# A nanobody against the ribonuclease P protein

Our target was the protein component of ribonuclease P from Acetobacteraceae, possibly just one domain of it. In bacteria, this protein helps a catalytic RNA trim tRNA precursors.

Here is the target sequence: MKKRPQFLHVARQGQKIVASSMIVQILPDSSQQETRVGFTVTKKVGNSVVRNRTKRRLREAFRLLAKEQEIPCADIVLVGRNSTRSRKFSRLKDDLSKALQKGHIK

We started from this nanobody: QVQLVETGGGLVQAGGSLRLSCATSGFFFYIASMGWYRQAPGKERELVASITHDGSTNYADSVKGRFTISRDNAKNTISLEMNSLKPDDTAVYYCNIIGGYRRKNGNWGQGTQVTVSS

Modelled complex:
């Protein structure tokens, strides 16, 4: 998903989880039977080069996590923050995993 | 790696009841849609009941009114309550995720045998 209205839909109707290095927004949606994932970075993170690099790091963290654990059908938006750009990559993946796990919501 | 462990099957007389349970791990359960499937000898596996993350259910016509799917997000389990069982319900029953991220041929558990005698 790449358009602002689609990001707003997930933000307004989904669950919002604030992790150490990112915000994870989840809208479960079994009607599509496929997971869609979007990546956005706040303008406070930096210029377009920095924001694009930050998006790439989030995308790669999601890809690696999805190889380790199945991601059920949902619309998911990962929101990069200032802390995202400097976070060690292994920690990005762990932050995402904790946000998506049952234990994180307790 | 998705892990699915089905229990609760057995031999039961026609008209009887059974409750199946599915313990799961290896995926983010609380956002998942889940299903119970069955496979009789010589037949293809078929979906008989499904439940969305928020509890909405759907059933195959052959089991409507007799089977009830439920979920327990605290235990990462789903269940299938089967009432008014018929010999035609005899099958191996499996649970699994419905859909997912680039999921094409997911893995299955060993299943649990349900045998309904007349």
């Amino acid at each position: 998903m790449k358009k602002r209205p689609q990001f707003l839909h997930v933000a307004r109707q989904g669950q919002k989880i604030v992790a150490s290095s990112m915000i994870v927004q989840i809208l479960p949606d079994s009607s599509q039977q496929e997971t869609r994932v979007g990546f956005t970075v706040t303008k406070k993170v930096g210029n377009s080069v920095v924001r694009n690099r930050t998006k790439r790091r989030l995308r790669e963290a999601f890809r690696l996590l999805a190889k380790e654990q199945e991601i059920p059908c949902a619309d998911i938006v990962l929101v990069g923050r200032n802390s995202t750009r400097s976070r060690k990559f292994s920690r990005l993946k762990d932050d995402l995993s904790k946000a998506l796990q049952k234990g994180h919501i307790k | 790696q998705v892990q699915l462990v089905e229990t609760g099957g057995g031999l039961v007389q026609a008209g009887g009841s059974l409750r199946l349970s599915c313990a799961t791990s290896g995926f983010f359960f609380y956002i998942a849609s889940m299903g119970w499937y069955r496979q009789a000898p010589g037949k293809e596996r078929e979906l008989v009941a499904s439940i969305t993350h928020d509890g909405s259910t759907n059933y195959a016509d052959s089991v409507k009114g007799r089977f009830t799917i439920s979920r327990d997000n605290a235990k990462n389990t789903i269940s299938l309550e089967m009432n008014s069982l018929k010999p035609d319900d005899t099958a191996v029953y499996y649970c699994n995720i419905i859909g997912g991220y680039r999921r094409k041929n997911g893995n299955w558990g060993q299943g649990t045998q349900v045998t309904v005698s007349s």

Numbering is sequential along each chain, with no antibody scheme. The target's site combined a helix bearing Phe62 and Ala66, another bearing Leu100, some strand residues, and loops around Gln33 and Glu70. Every structure and binding verdict here came from computation, with nothing measured. In each round, a script mutated the best design so far, which I'll call the parent.

## The CDR loops and the target's loops

Round one was Ser33Gly, at a CDR1 serine with no steady target contact. With this mutation, the binder was predicted to grip about as tightly as the parent, which we kept. Glycine found no partner either, and although CDR3 lost contacts with the target's Gln33 and Thr35, the serine seemed to contribute little.

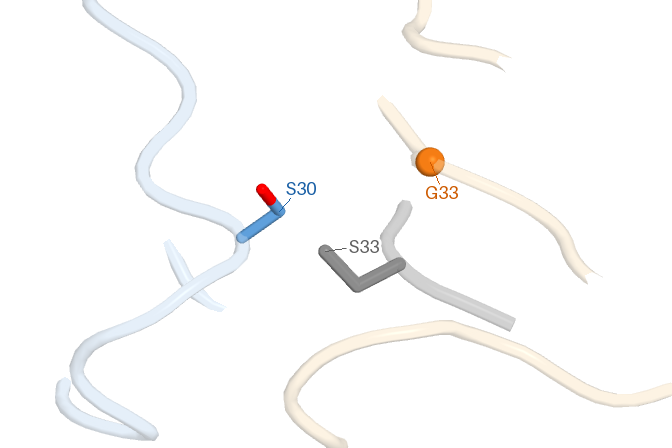
Ser33Gly near the target's Ser30, with the old side chain gray, the new one orange and target residues blue. Dashes in these pictures mark polar contacts in a single prediction; only those that persist from model to model count as bonds in the text.

Next came Gly100Arg in CDR3, where the glycine made backbone hydrogen bonds to the target's Gln33 and Thr35. The mutant was expected to bind less tightly, and we dropped it. It could not be placed reliably on the target, perhaps because such a close backbone approach left no room for a large side chain.

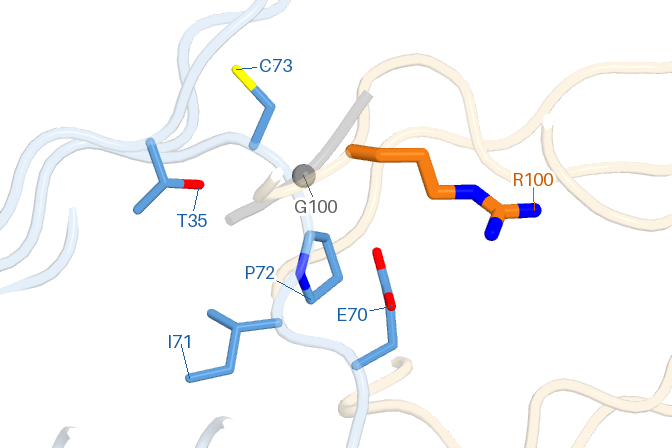
Gly100Arg with the target's Thr35 and Glu70 through Cys73.

Gly106Glu changed a CDR3 residue that had no lasting hold on the target. In the model, this binder bound much as before, so the parent stayed. The glutamate also went unpartnered, probably lying too far away to matter, though the binder's Gly100 lost its bond to the target's Thr35.

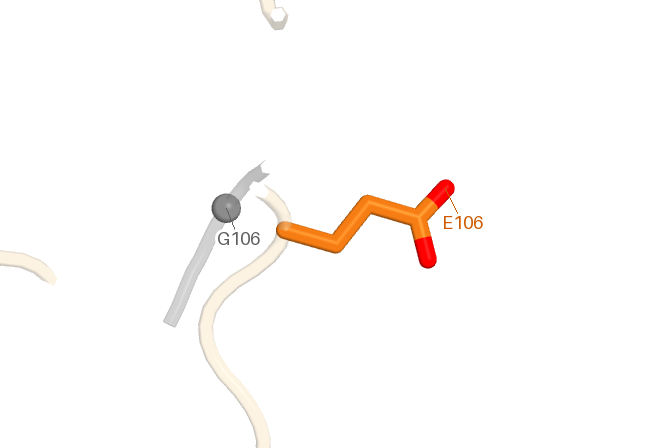
Gly106Glu, with no target residue close enough to be drawn.

Round four, Gly26Asn, replaced a CDR1 glycine whose backbone hydrogen-bonded to that of the target's Glu70. The predicted outlook was neutral, and the parent stood. Asparagine only grazed the target's Gln69, while the binder's Phe27 contact and Tyr101 hydrogen bond with Glu70 disappeared. The contacts don't explain why those losses cost so little.

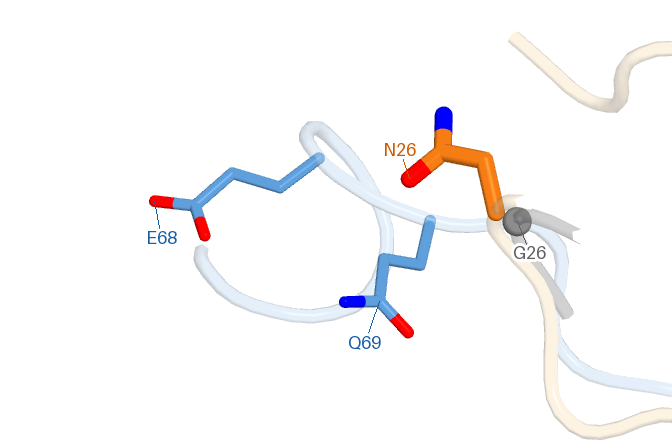
Gly26Asn beside the target's Glu68 and Gln69.

We then had Gly100Tyr with Arg103Asn, both in CDR3. The glycine had bonded to the target's Gln33 and Thr35, and the arginine had rested against its Glu70. Together they disfavored predicted binding and were discarded. No dependable pose emerged. Crowding at position 100 would fit the earlier arginine result, but losing a positive charge beside Glu70 may also have mattered.

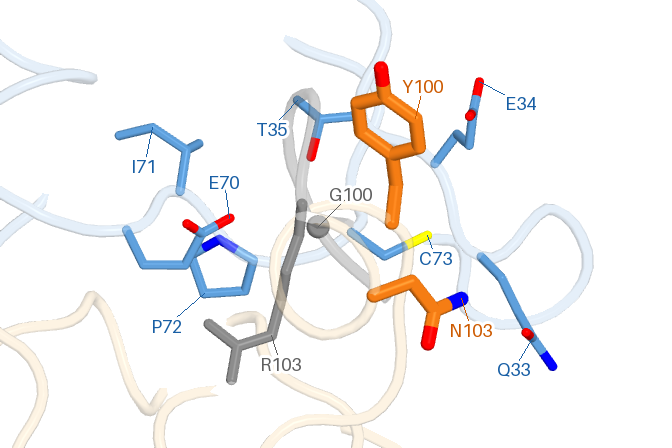
Gly100Tyr and Arg103Asn laid onto the parent's pose, with the target's Gln33 through Thr35 and Glu70 through Cys73.

Round six paired Tyr30Pro in CDR1 with Arg103Lys. The tyrosine had just brushed the target's Gln15 and Leu100, and the arginine lay against its Glu70. The computed consequence was a large loss, so neither was kept. The binder's placement became uncertain. Lysine preserved the charge, whereas proline restricts the backbone and might have distorted CDR1, but we could not separate their effects.

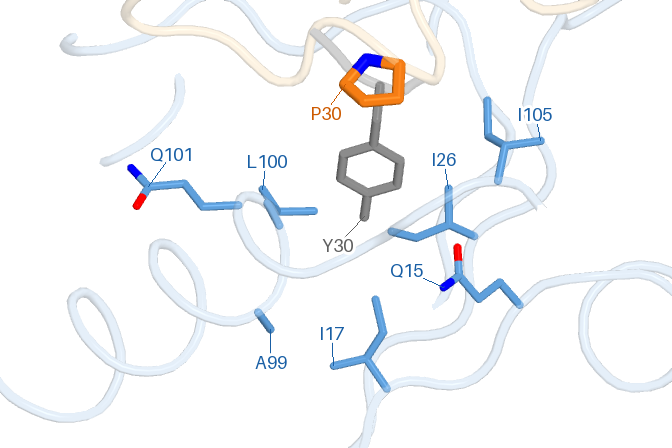
Tyr30Pro with nearby target residues including Gln15, Ile17, Ile26 and Leu100.

## CDR3 and the Phe62 helix

Tyr101Ile altered a residue that packed against the target's Thr35, Phe62, Ala66 and Ile71, and made hydrogen bonds involving backbone with Thr35, Glu70 and Ile71. Once it was made, the modelled grip was looser than the parent's, and we set it aside.

Isoleucine touched only Glu70. The binder's Tyr30 gained the target's Gln15, but its Phe28, Ile31 and Ile97 each lost packing. A short, branched side chain apparently could not reach the helix as the ring had.

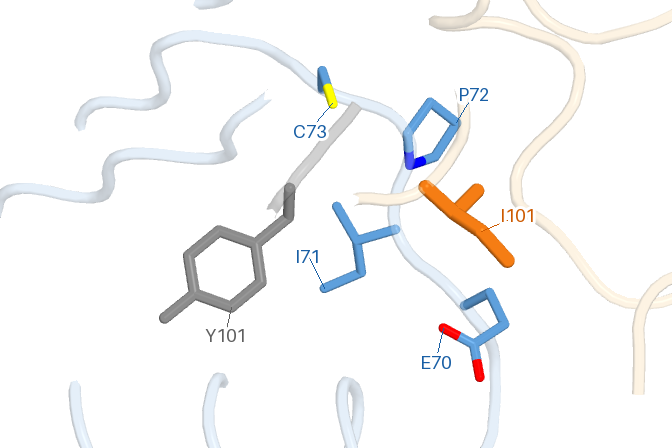
Tyr101Ile with the target's Glu70 through Cys73, the old binder laid onto the new pose.

## CDR1 along the site

Round eight was Ser33Arg, again at the serine that lacked a steady partner. Following this mutation, the binder was predicted to bind more tightly, and it became the parent. Arginine formed a salt bridge with the target's Asp29. Its length and positive charge probably let it reach an acidic group that serine and glycine could not.

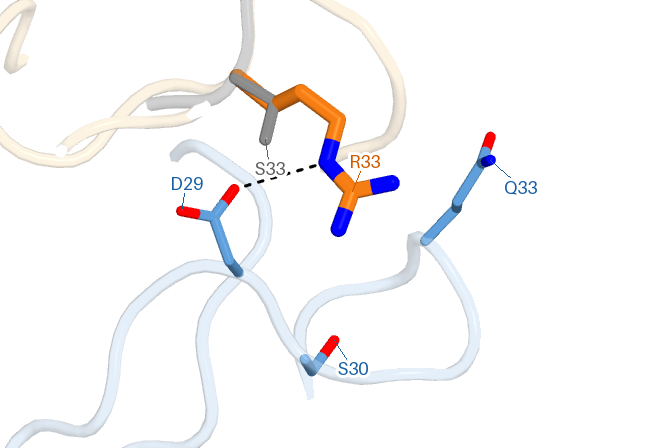
Ser33Arg with the target's Asp29, Ser30 and Gln33.

Gly26Ser revisited the glycine bonded to the backbone of the target's Glu70. This binder bound less readily in the model and was not retained. Serine barely reached the target's Gln69. The binder's Val2 and Phe27 slid from Glu70 to Gln69, Phe27 picked up Ser97, and Phe28 lost the target's Gln101. Both replacements for this glycine broke its bond, so that alone cannot explain why serine was penalized and asparagine tolerated.

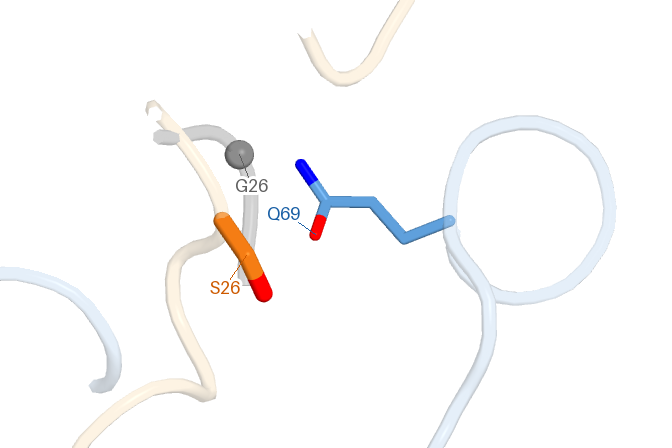
Gly26Ser near the target's Gln69, the old binder laid onto the new pose.

Then came Phe28Met. The phenylalanine sat among the target's Leu65, Gln69, Ile71, Pro72, Leu100 and Gln101. The predicted outlook was negative, so phenylalanine stayed. Methionine held on to Ile71, Pro72 and Leu100 but missed the rest, and the binder's Gly26, Phe27 and Gly100 lost contacts too. A flexible hydrophobic chain seemingly filled this patch less well than a broad ring.

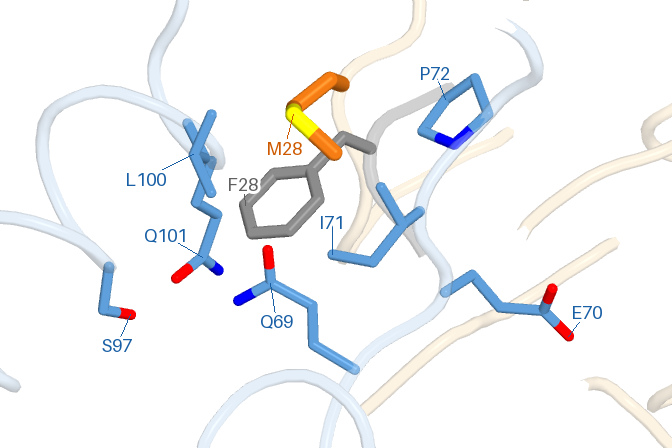
Phe28Met with the target's Gln69 through Pro72, Ser97, Leu100 and Gln101.

Round eleven combined Phe28His, in that same patch, with Gly99Tyr, at a CDR3 glycine that skimmed the target's Gln33 and Cys73. The pair strongly disfavored computed binding and was dropped. There was no trustworthy pose to inspect. Histidine's smaller, polar ring may have suited the patch poorly, tyrosine may have crowded CDR3, or both.

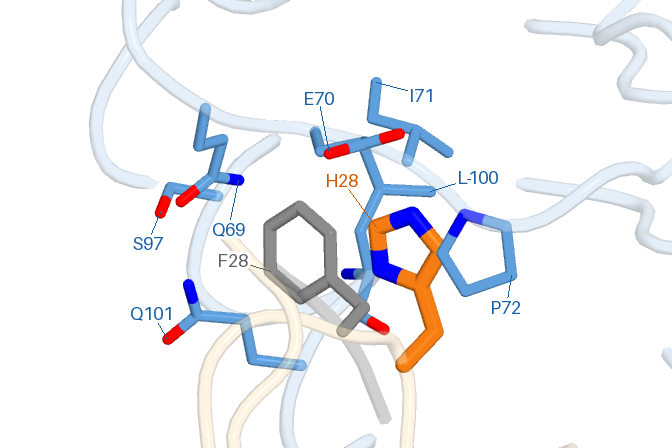
Phe28His with the target's Gln69 through Pro72, Ser97, Leu100 and Gln101.

Arg33Ala replaced the residue salt-bridged to the target's Asp29. The predicted result was a loss, and arginine remained. Alanine made no steady contact, and the binder's Gly100 again lost its bond to the target's Thr35. This supported the idea that position 33 needed reach and charge to contribute.

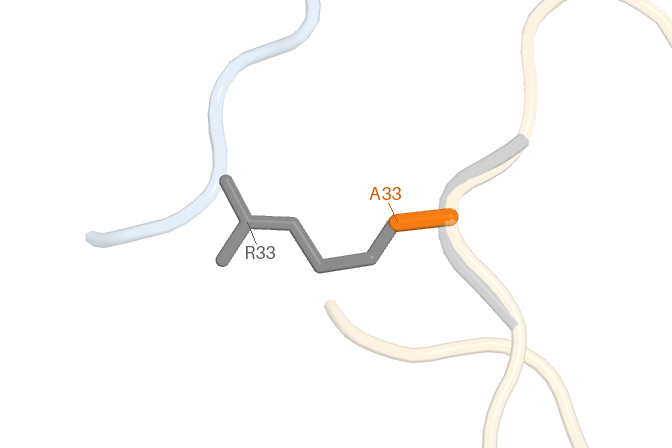
Arg33Ala, the old binder laid onto the new pose, with no target residue near enough to be drawn.

## CDR1 and CDR3 around the target's Pro72

Round thirteen joined Ala32Ser with Ile98Glu. The CDR1 alanine packed against the target's Pro72, while the CDR3 isoleucine by now only brushed its Gln33 and Cys73. With both made, the binder was expected to grip more loosely, and the parent stood. Serine scarcely met Pro72, and glutamate kept the same faint contacts. Added polarity beside proline or negative charge near acidic loops could have been responsible.

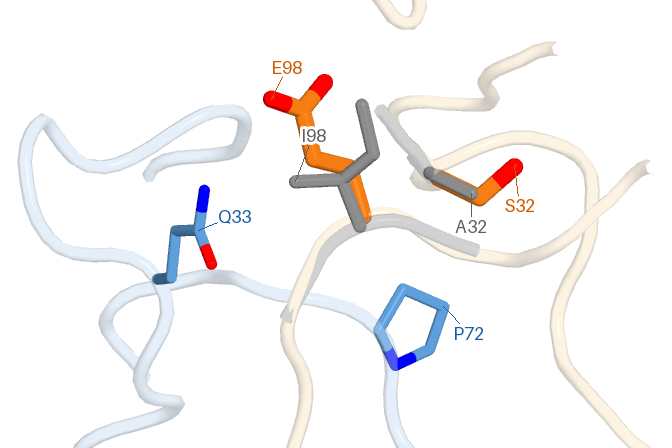
Ala32Ser and Ile98Glu with the target's Gln33 and Pro72.

Next were Ile31Phe and Asn105Gly. The CDR1 isoleucine lay on the target's Ile26, Pro28 and Pro72, and the CDR3 asparagine had no steady contact. Following these mutations, predicted binding was tighter, and both passed into the new parent.

Phenylalanine kept those partners and added the target's Ile17, Leu100 and Gly103, while glycine stayed out of contact. The binder's Phe28 gained the target's Ser97, though its Ala32 left Pro72 and its Ile97 left Glu70. Wider hydrophobic coverage was a plausible reason, but neither mutation was tested alone, and glycine could have changed how CDR3 bent.

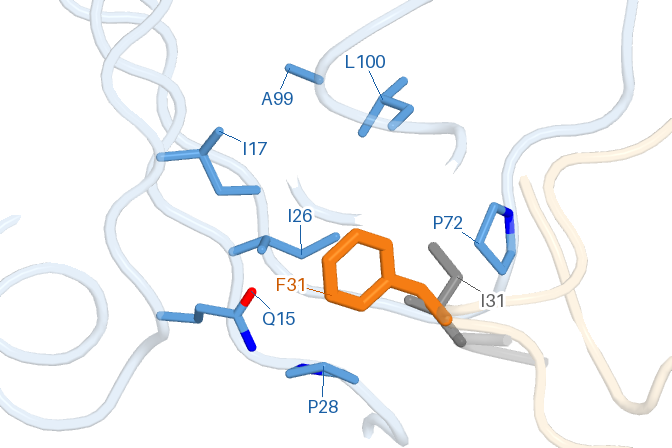
Ile31Phe with target residues including Ile17, Ile26, Pro28, Pro72 and Leu100.

## The aromatic contacts with the helices

Tyr101Asn returned to the tyrosine lying against the target's Thr35, Phe62, Ala66 and Ile71. The modelled binder now bound far less readily, and we kept the parent. Asparagine retained only packing and a backbone hydrogen bond with Glu70, and the target's Pro72 traded the binder's Ile97 for Ala32. Like isoleucine, asparagine was probably too short to reach the helix.

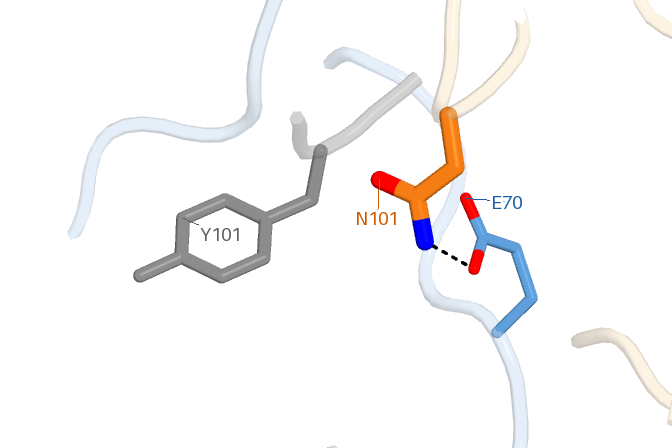
Tyr101Asn with the target's Glu70, the old binder laid onto the new pose.

Round sixteen combined Phe28Asn with Ile98Glu. The phenylalanine occupied the patch around the target's Leu65, Ile71 and Leu100 and now also made a backbone bond with Glu70, while the isoleucine packed against the target's Gln33. The predicted outlook was strongly negative, and both were discarded. No reliable pose was found. A small polar residue in a hydrophobic patch was a likely cost, but glutamate had also appeared in an earlier losing pair.

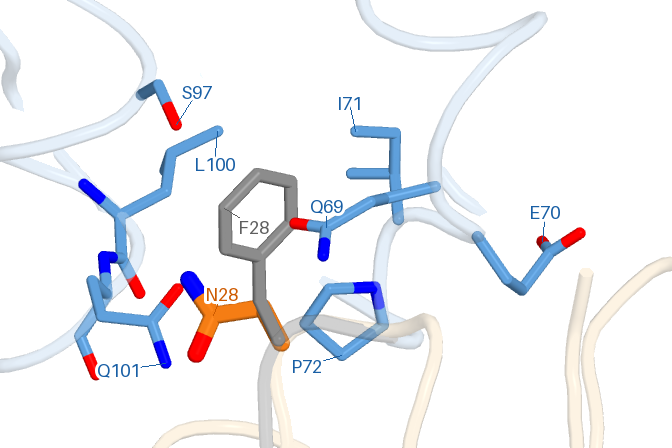
Phe28Asn laid onto the parent's pose, with the target's Gln69 through Pro72, Ser97, Leu100 and Gln101.

## The whole interface

The best design came from round fourteen and carried Ile31Phe, Ser33Arg and Asn105Gly. It was predicted to bind far better than the starting nanobody, with moderate confidence in the modelled interface.

Here is its sequence: QVQLVETGGGLVQAGGSLRLSCATSGFFFYFARMGWYRQAPGKERELVASITHDGSTNYADSVKGRFTISRDNAKNTISLEMNSLKPDDTAVYYCNIIGGYRRKGGNWGQGTQVTVSS

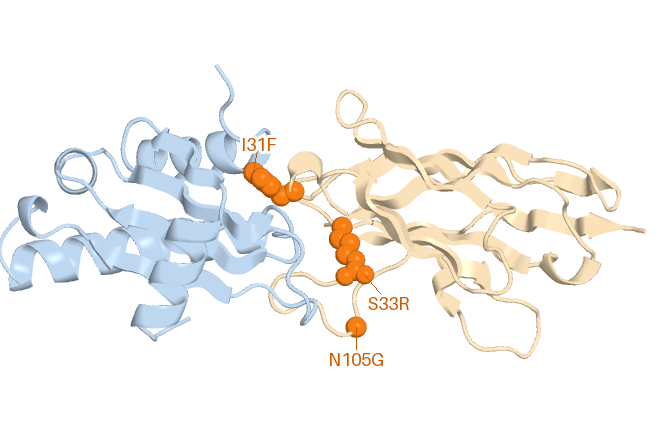
The final complex, with the target pale blue, the binder pale orange and side chains that differ from the start as orange spheres.

So what did this target want? The predictions favored large aromatic side chains on its hydrophobic patches: the binder's Phe28 against Leu65, Ile71 and Leu100, and its Tyr101 against Phe62 and Ala66. Phe31, spanning the target's Ile17, Ile26 and Pro28, fitted that theme, though it shared credit with Gly105.

They also favored a long, positive side chain at binder position 33, facing the target's Asp29. In the final model, that arginine packed against Asp29 without a clear salt bridge, while the binder's His53 hydrogen-bonded to it and its Asp54 brought a like charge close. Glycine was the safest choice at binder positions 26 and 100, where backbone met backbone.

The predictions argued against smaller or nonaromatic residues at binder positions 28 and 101, and against bulk at 100. Proline at 30, tyrosine at 99, serine at 32, glutamate at 98 and replacements for Arg103 appeared only in losing pairs, so the case for avoiding each of them was less certain.